The starting design is an 89-residue minibinder that rests two helices against the strands and loops of its target, a DUF6030 family protein from Pseudomonas aeruginosa.

Starting design: GEMTIIEGPNYFKVEDDDYELVFEKEGDTVKLKAKDKKTGKEFEKEFPASSSQEELFDIAKEIADAFGVEVLDIKDHILEYDIYRKYRQ

Target: MKLYFSFLMLLSASSAFAALPSNSPDQVCAYLTREHLPTRGWHVQDESFAGCSSNYRELGDLGTGLANNIAYYATGQGNTVSQVKIVLNLNQPQNATRSIDALKQATRVLVQNMLNKAPPAEIMSAIQHSRGNVKIDLGQTSISVVRDDWPSGKGYEMQVIIE

Here is the predicted structure of the unmutated complex.
């Protein structure tokens, strides 16, 4: 009697194409600690909202009293992270160069930690030139660069979002 | 001082030994109530939920003027609120 070996193909019904990597909220919340953006840890506020945030890190001189500054956020539900973002506030837009370099560096570290790769060139170009309205789809995730000009005309905000 | 934070969907309180700031959102409007705990001075203001970080810093200046303190004494409390609202966007 011949024994038949059934070849068990393990279908990784893996979430490899899921929205964000399967890293824990605690790991995600710590992704930018070496970039001087430590967070306060993951907090579940209710059934529909959980997250962590850093303080604002000042970038350069105060100028007229508020420096350019940068912060890191991760959000989701329960124990699942669904979005991370870096927010750069250009309170002193005449002094943007070093602040844009900080956003570029934080973005490289974030994308490496989230996706194990360098950011798409289009994302880095958008950051370098303070351009918003850029979105690169990577299947189950996307990377966006958003610019929000303040009504006063005296400054603007740049965001890099992975969701 | 050590800051204490209480958060909800439409509620944010930041407090230390010297100051208490409470932000309450109703629709597109936020009502701020600030208190200087050492003097008992109070400050209230309504502002758009969509205010820029620059506009929030101007509110910190108004609070500082009302309390007779430096804006740097209030800046971190206002920036804690800005962190909270960006986080919940």
């Amino acid at each position: 009697m011949k024994l038949y070996f059934s070849f068990l193909m393990l279908l990784s019904a893996s979430s490899a194409f899921a929205a964000l990597p399967s890293n824990s909220p605690d790991q995600v919340c710590a992704y930018l600690t070496r970039e001087h953006l430590p967070t306060r840890g993951w907090h579940v506020q209710d059934e529909s909202f959980a997250g962590c945030s850093s303080n604002y890190r000042e970038l350069g001189d105060l100028g007229t009293g508020l420096a350019n500054n940068i912060a890191y956020y991760a959000t989701g539900q329960g124990n699942t992270v669904s979005q991370v973002k870096i927010v750069l506030n250009l309170n002193q837009p005449q002094n943007a160069t070093r602040s844009i370099d900080a956003l570029k560096q934080a973005t490289r570290v974030l994308v490496q930690n989230m996706l194990n790769k360098a950011p798409p060139a289009e994302i880095m170009s958008a950051i370098q030139h303070s351009r918003g309205n850029v979105k690169i789809d990577l299947g189950q995730t996307s990377i966006s660069v958003v610019r929000d000009d303040w009504p006063s005309g005296k400054g603007y905000e740049m965001q890099v979002i992975i969701e | 001082g050590e800051m204490t934070i209480i958060e909800g969907p439409n509620y944010f309180k930041v407090e230390d030994d010297d100051y208490e700031l409470v932000f309450e959102k109703e629709g597109d409007t936020v009502k701020l109530k600030a208190k200087d705990k050492k003097t008992g001075k109070e400050f209230e203001k309504e502002f758009p939920a969509s205010s820029s970080q620059e506009e929030l810093f101007d509110i910190a200046k108004e609070i500082a003027d009302a309390f007779g303190v430096e804006v740097l004494d209030i800046k971190d409390h206002i920036l804690e609120y800005d962190i909270y609202r960006k986080y919940r966007q």

The binder's first helix sits by target Leu66 and Trp150, while its second runs across target Tyr56, Tyr73 and Phe49. All structures and effects here come from computer predictions of the interface, not from measurement.

## Mutant 1

What does Ser52→Phe/Tyr87→Phe do?

Result: The predicted effect is negative. Phe52 extends a loop contact with target Trp150 to Asp148 and Pro151, but Phe87 loses the tyrosine's broad packing and its hydrogen bond to target Gly51. The binder also shifts, and neither mutation can be singled out.

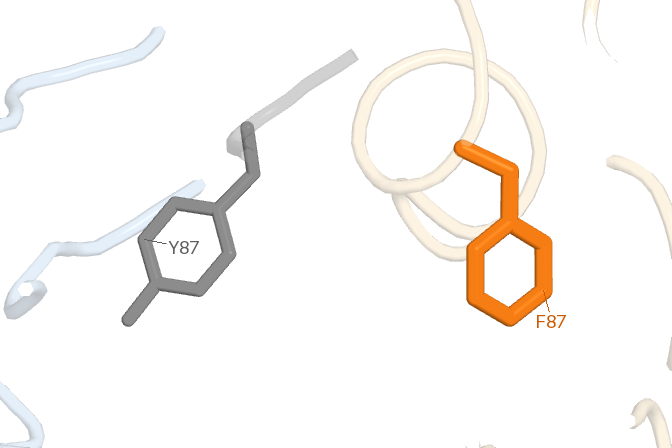
Tyr87→Phe, old side chain (gray) overlaid on the new pose (orange), with no target residue (otherwise blue) near enough to draw. Dashes in these pictures mark polar contacts in a single prediction; the text follows the consensus of the predictions, so the two can differ.

## Mutant 2

How does Glu7→Lys/Glu80→Arg fare?

Result: It is computed to be roughly neutral. Lys7 loses a hydrogen bond to target Gln45, and Arg80 replaces a salt bridge to target Arg40 with like charges. The contacts do not explain this tolerance.

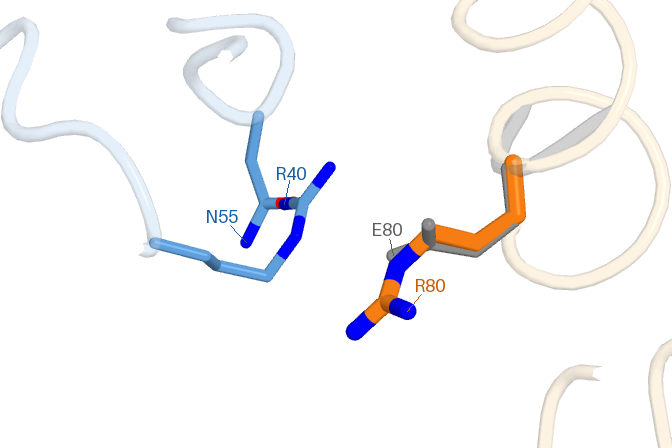
Glu80→Arg beside target Arg40 and Asn55.

## Mutant 3

What about Gln53→Ser/Phe57→Asn in the first helix?

Result: The predicted effect is strongly negative. The binder can no longer be placed reliably. The smaller side chains probably give up Gln53's hydrogen bonds to target Asn69 and Asn91, and both residues' packing against target Leu66.

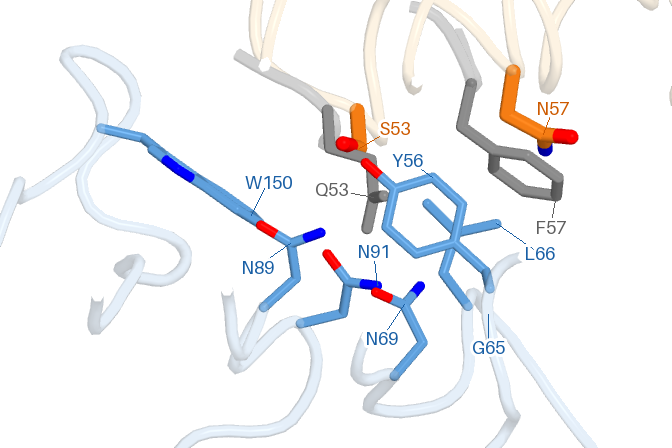
Gln53→Ser/Phe57→Asn with target Leu66, Asn69 and Asn91.

## Mutant 4

What follows from Pro9→Val/Arg88→Met?

Result: Essentially no change is predicted. Pro9 only grazes the target, and Met88 still lies against target Gln45 and Phe49, suggesting that arginine's hydrogen bond to Gln45 is dispensable.

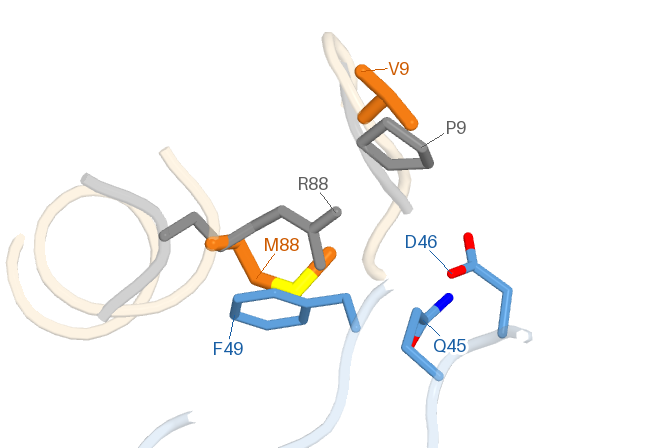
Pro9→Val/Arg88→Met near target Gln45, Asp46 and Phe49.

## Mutant 5

How does Ile5→Val/Lys75→Ala compare?

Result: It is computed to be unfavorable. Val5 loses only a glancing contact with target Arg40, so the likelier cost is Lys75's salt bridge to target Glu58, which alanine cannot make.

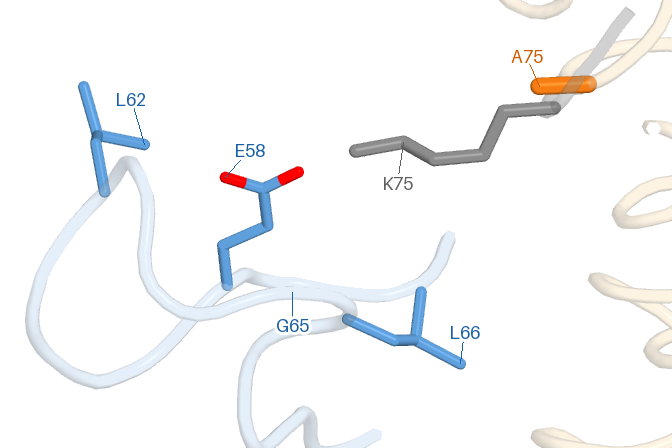
Lys75→Ala near target Glu58 and Gly65.

## Mutant 6

What happens with Lys61→Arg/Lys75→Pro?

Result: A large negative effect is predicted. Position 61 has no lasting target contact either way. Pro75 loses the bridge to target Glu58 and, lacking a backbone amide hydrogen, may distort the second helix.

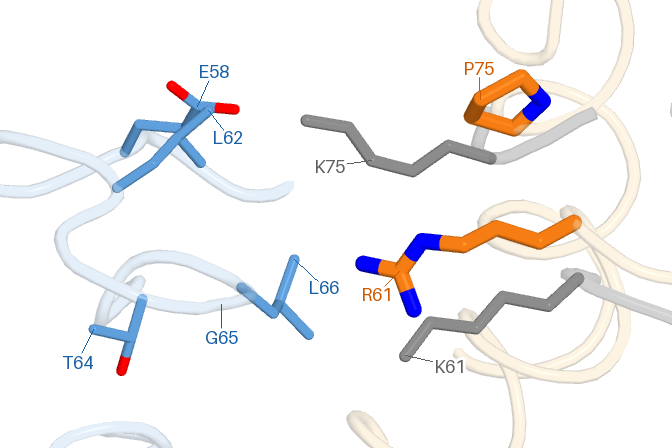
Lys61→Arg/Lys75→Pro with target Glu58, Thr64 and Gly65.

## Mutant 7

What is the effect of Glu7→Ile/Ile83→Leu?

Result: The pair is computed to be unfavorable. Ile7 cannot keep the hydrogen bond to target Gln45, while the differently branched Leu83 trades target Asn55 for Tyr73. Since mutant 2 tolerates losing that bond, position 83 seems the likelier cause.

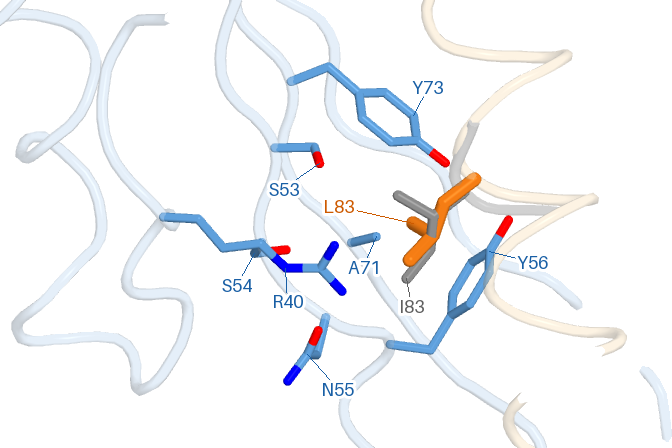
Ile83→Leu among target Asn55, Tyr56 and Tyr73.

## Mutant 8

Where does Asp82→Val/Arg88→Tyr lead?

Result: It is computed to be highly unfavorable, and no dependable binding arrangement emerges. Valine cannot replace Asp82's hydrogen bond to target Tyr56, and a rigid ring at 88 may fit poorly beside target Phe49.

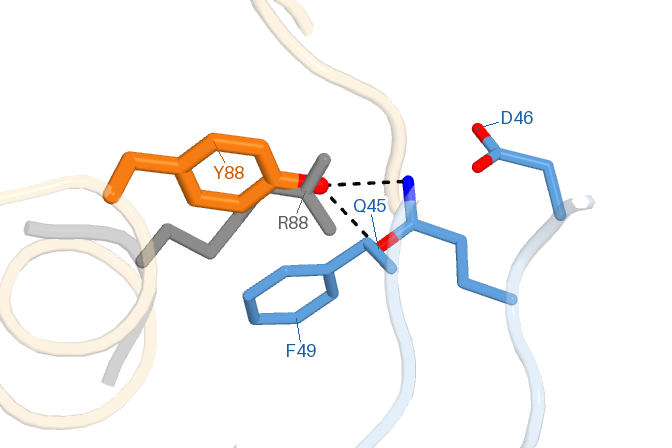
Arg88→Tyr with target Gln45, Asp46 and Phe49.

## Mutant 9

What about Ile5→Leu/Lys75→Arg?

Result: The predicted effect is positive, and both mutations enter the working design. Arg75 keeps the bridge to target Glu58 and adds a hydrogen bond to the backbone of target Gly65. Its longer reach and extra donors plausibly explain the gain, as position 5 still only brushes target Arg40.

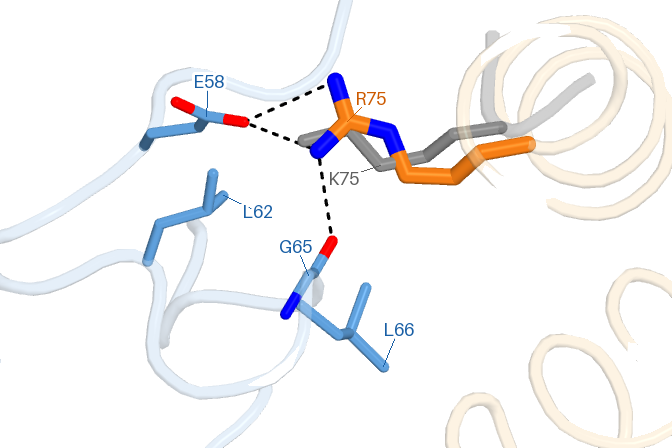
Lys75→Arg beside target Glu58 and Gly65.

## Mutant 10

How does the working design respond to Phe57→Leu/Arg75→Ala?

Result: The predicted effect is strongly negative. Ala75 forfeits both arginine interactions, and Leu57 keeps target Leu66 but loses Gly65. The binder shifts, perhaps because its hold on that target loop loosens in two places.

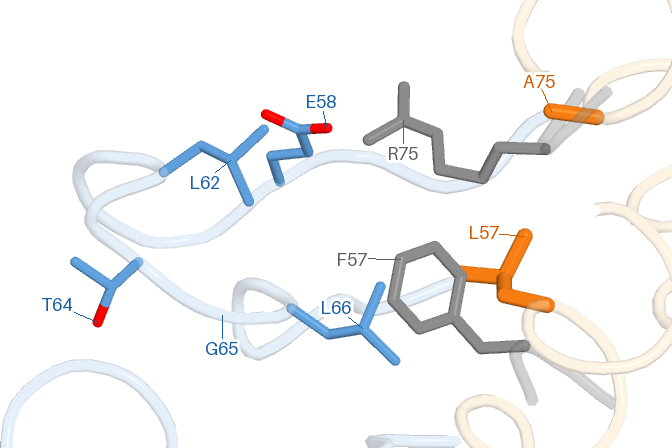
Phe57→Leu/Arg75→Ala with target Glu58, Gly65 and Leu66.

## Mutant 11

What does Glu7→Leu/Ile83→Glu do?

Result: It is computed to be unfavorable. Glu83 gains a salt bridge to target Arg40 and a hydrogen bond to target Ser53, but stops packing against target Asn55 and Tyr56. Leu7 loses the hydrogen bond to target Gln45. The new polar contacts apparently fail to compensate.

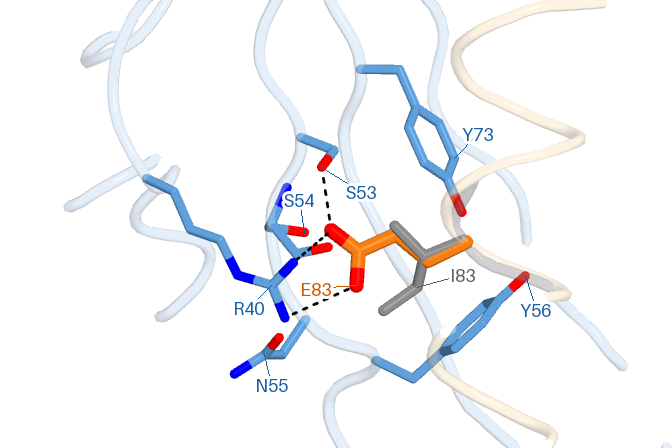
Ile83→Glu among target Arg40, Ser53 and Tyr56.

## Mutant 12

How does Glu55→Leu/Arg75→Asn fare?

Result: This pair is computed to be very unfavorable. Binder position 55 has no persistent target contact, which points to Asn75: short and uncharged, it holds neither target Glu58 nor Gly65.

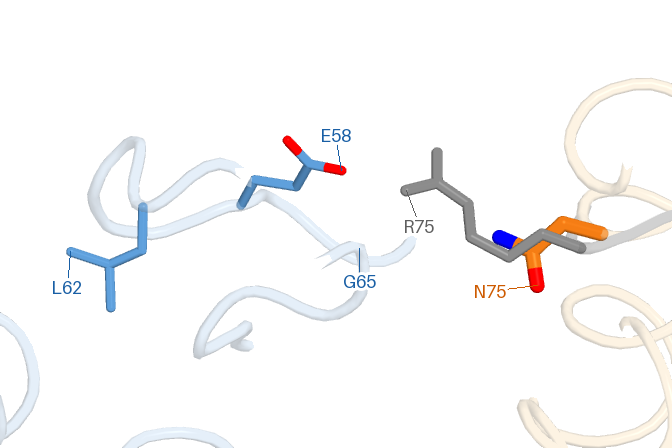
Arg75→Asn near target Glu58, Leu62 and Gly65.

## Mutant 13

What happens with Glu7→Gln/Tyr87→Leu?

Result: It is computed to be favorable and becomes the working design. Gln7 keeps the hydrogen bond to target Gln45 and adds packing there. Leu87 covers less surface than tyrosine but retains target Phe49, Tyr73 and Thr75. Elsewhere, binder Gln53 reaches target Trp150, and binder Gln89 gains a backbone hydrogen bond to target Lys85. Either mutation could be responsible.

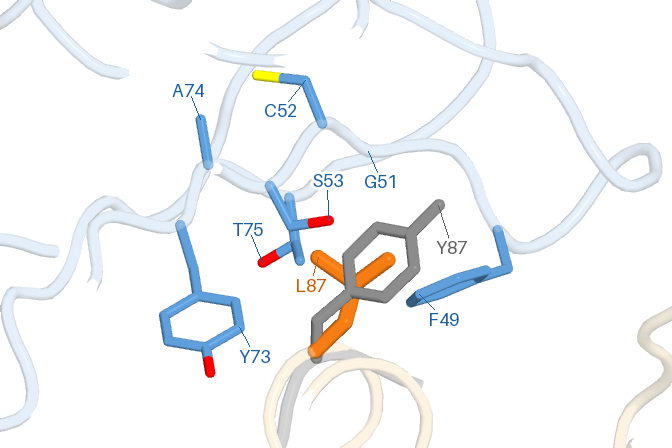
Tyr87→Leu against target Phe49, Tyr73 and Thr75.

## Mutant 14

What follows from Leu72→Ile/Leu79→Phe in the second helix?

Result: A large negative effect is predicted. Ile72 loses target Gly65, while Phe79 stays against target Tyr56 and Leu66. The binder shifts, and its Gln53, Arg75 and Asp82 each lose a hydrogen bond, possibly displaced by the added bulk or altered branching.

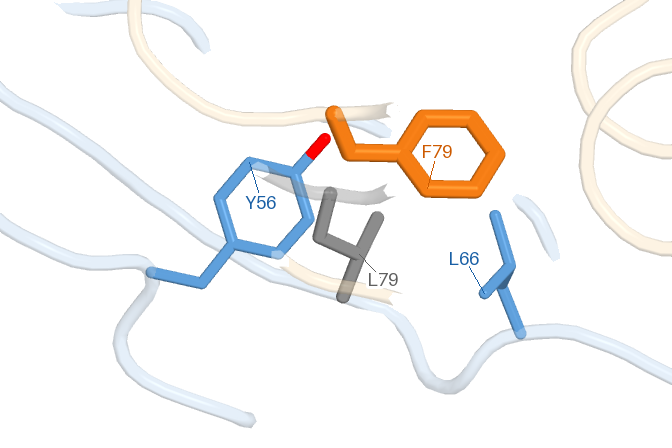
Leu79→Phe beside target Tyr56 and Leu66.

## Mutant 15

How does Gln53→Thr/Arg88→Trp compare?

Result: It is computed to be strongly unfavorable. Thr53 keeps only target Trp150 and seems too short to hydrogen-bond to target Asn69 and Asn91. Trp88 packs more widely but loses the hydrogen bond to target Gln45, and binder Leu87 comes off target Phe49.

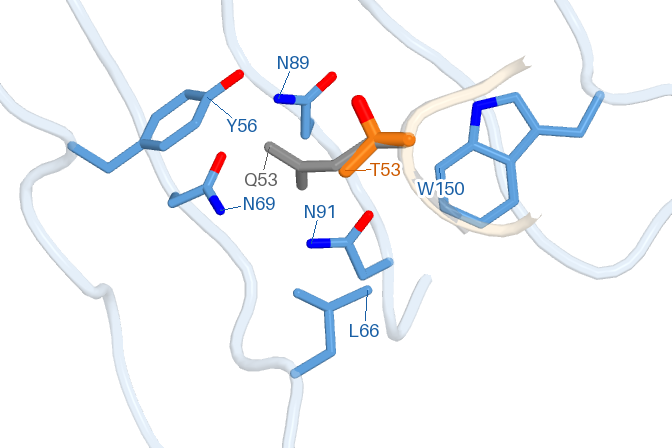
Gln53→Thr with target Asn69, Asn91 and Trp150.

## Mutant 16

What is the effect of Glu80→Met/Lys86→Ile?

Result: The predicted effect is negative. These uncharged residues lose the salt bridges to target Arg40 and Glu157, respectively. Mutant 2 tolerates losing the first, so Lys86's bridge probably matters more.

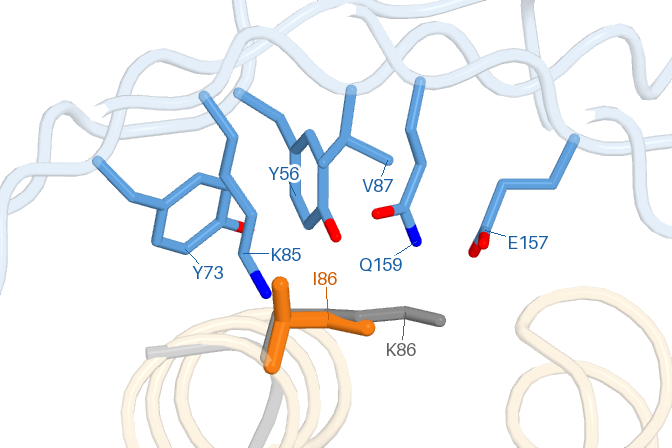
Lys86→Ile near target Tyr73, Lys85 and Glu157.

## Mutant 17

Where does Phe57→Met/Arg75→Lys lead?

Result: The change is computed to be unfavorable. Met57 retains target Leu66 and Lys75 still pairs with target Glu58, but both lose target Gly65, suggesting that shape and reach matter beyond hydrophobicity and charge.

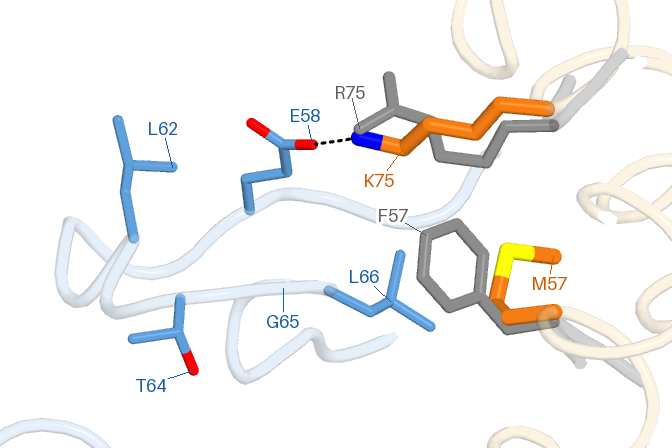
Phe57→Met/Arg75→Lys with target Glu58, Gly65 and Leu66.

## What the target wants

Mutant 13 is the best overall, carrying Ile5→Leu/Glu7→Gln/Lys75→Arg/Tyr87→Leu, and is computed to be far more favorable than the start.

Final design: GEMTLIQGPNYFKVEDDDYELVFEKEGDTVKLKAKDKKTGKEFEKEFPASSSQEELFDIAKEIADAFGVEVLDIRDHILEYDIYRKLRQ

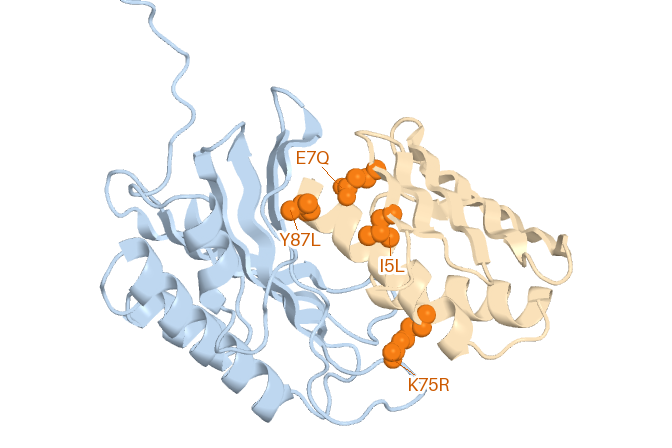
The final complex, with the target pale blue, the binder pale orange and the mutated side chains as orange spheres.

Because mutations come in pairs, individual preferences are inferred. On the binder's first helix, the predictions favor a long polar Gln53 for target Asn69 and Asn91, and an aromatic Phe57 against target Gly65 and Leu66.

On the second helix, they favor Arg75 spanning target Glu58 and Gly65, Asp82 hydrogen-bonding to target Tyr56, and Lys86 pairing with target Glu157. The binder's aliphatic Leu72, Leu79, Ile83 and Leu87 supply the packing around them, while Gln7 on its first strand suits target Gln45.

The predictions argue against shortening binder residues 53 or 75, removing the ring at 57, reshaping or charging 83, and placing aromatic bulk at 79 or 88.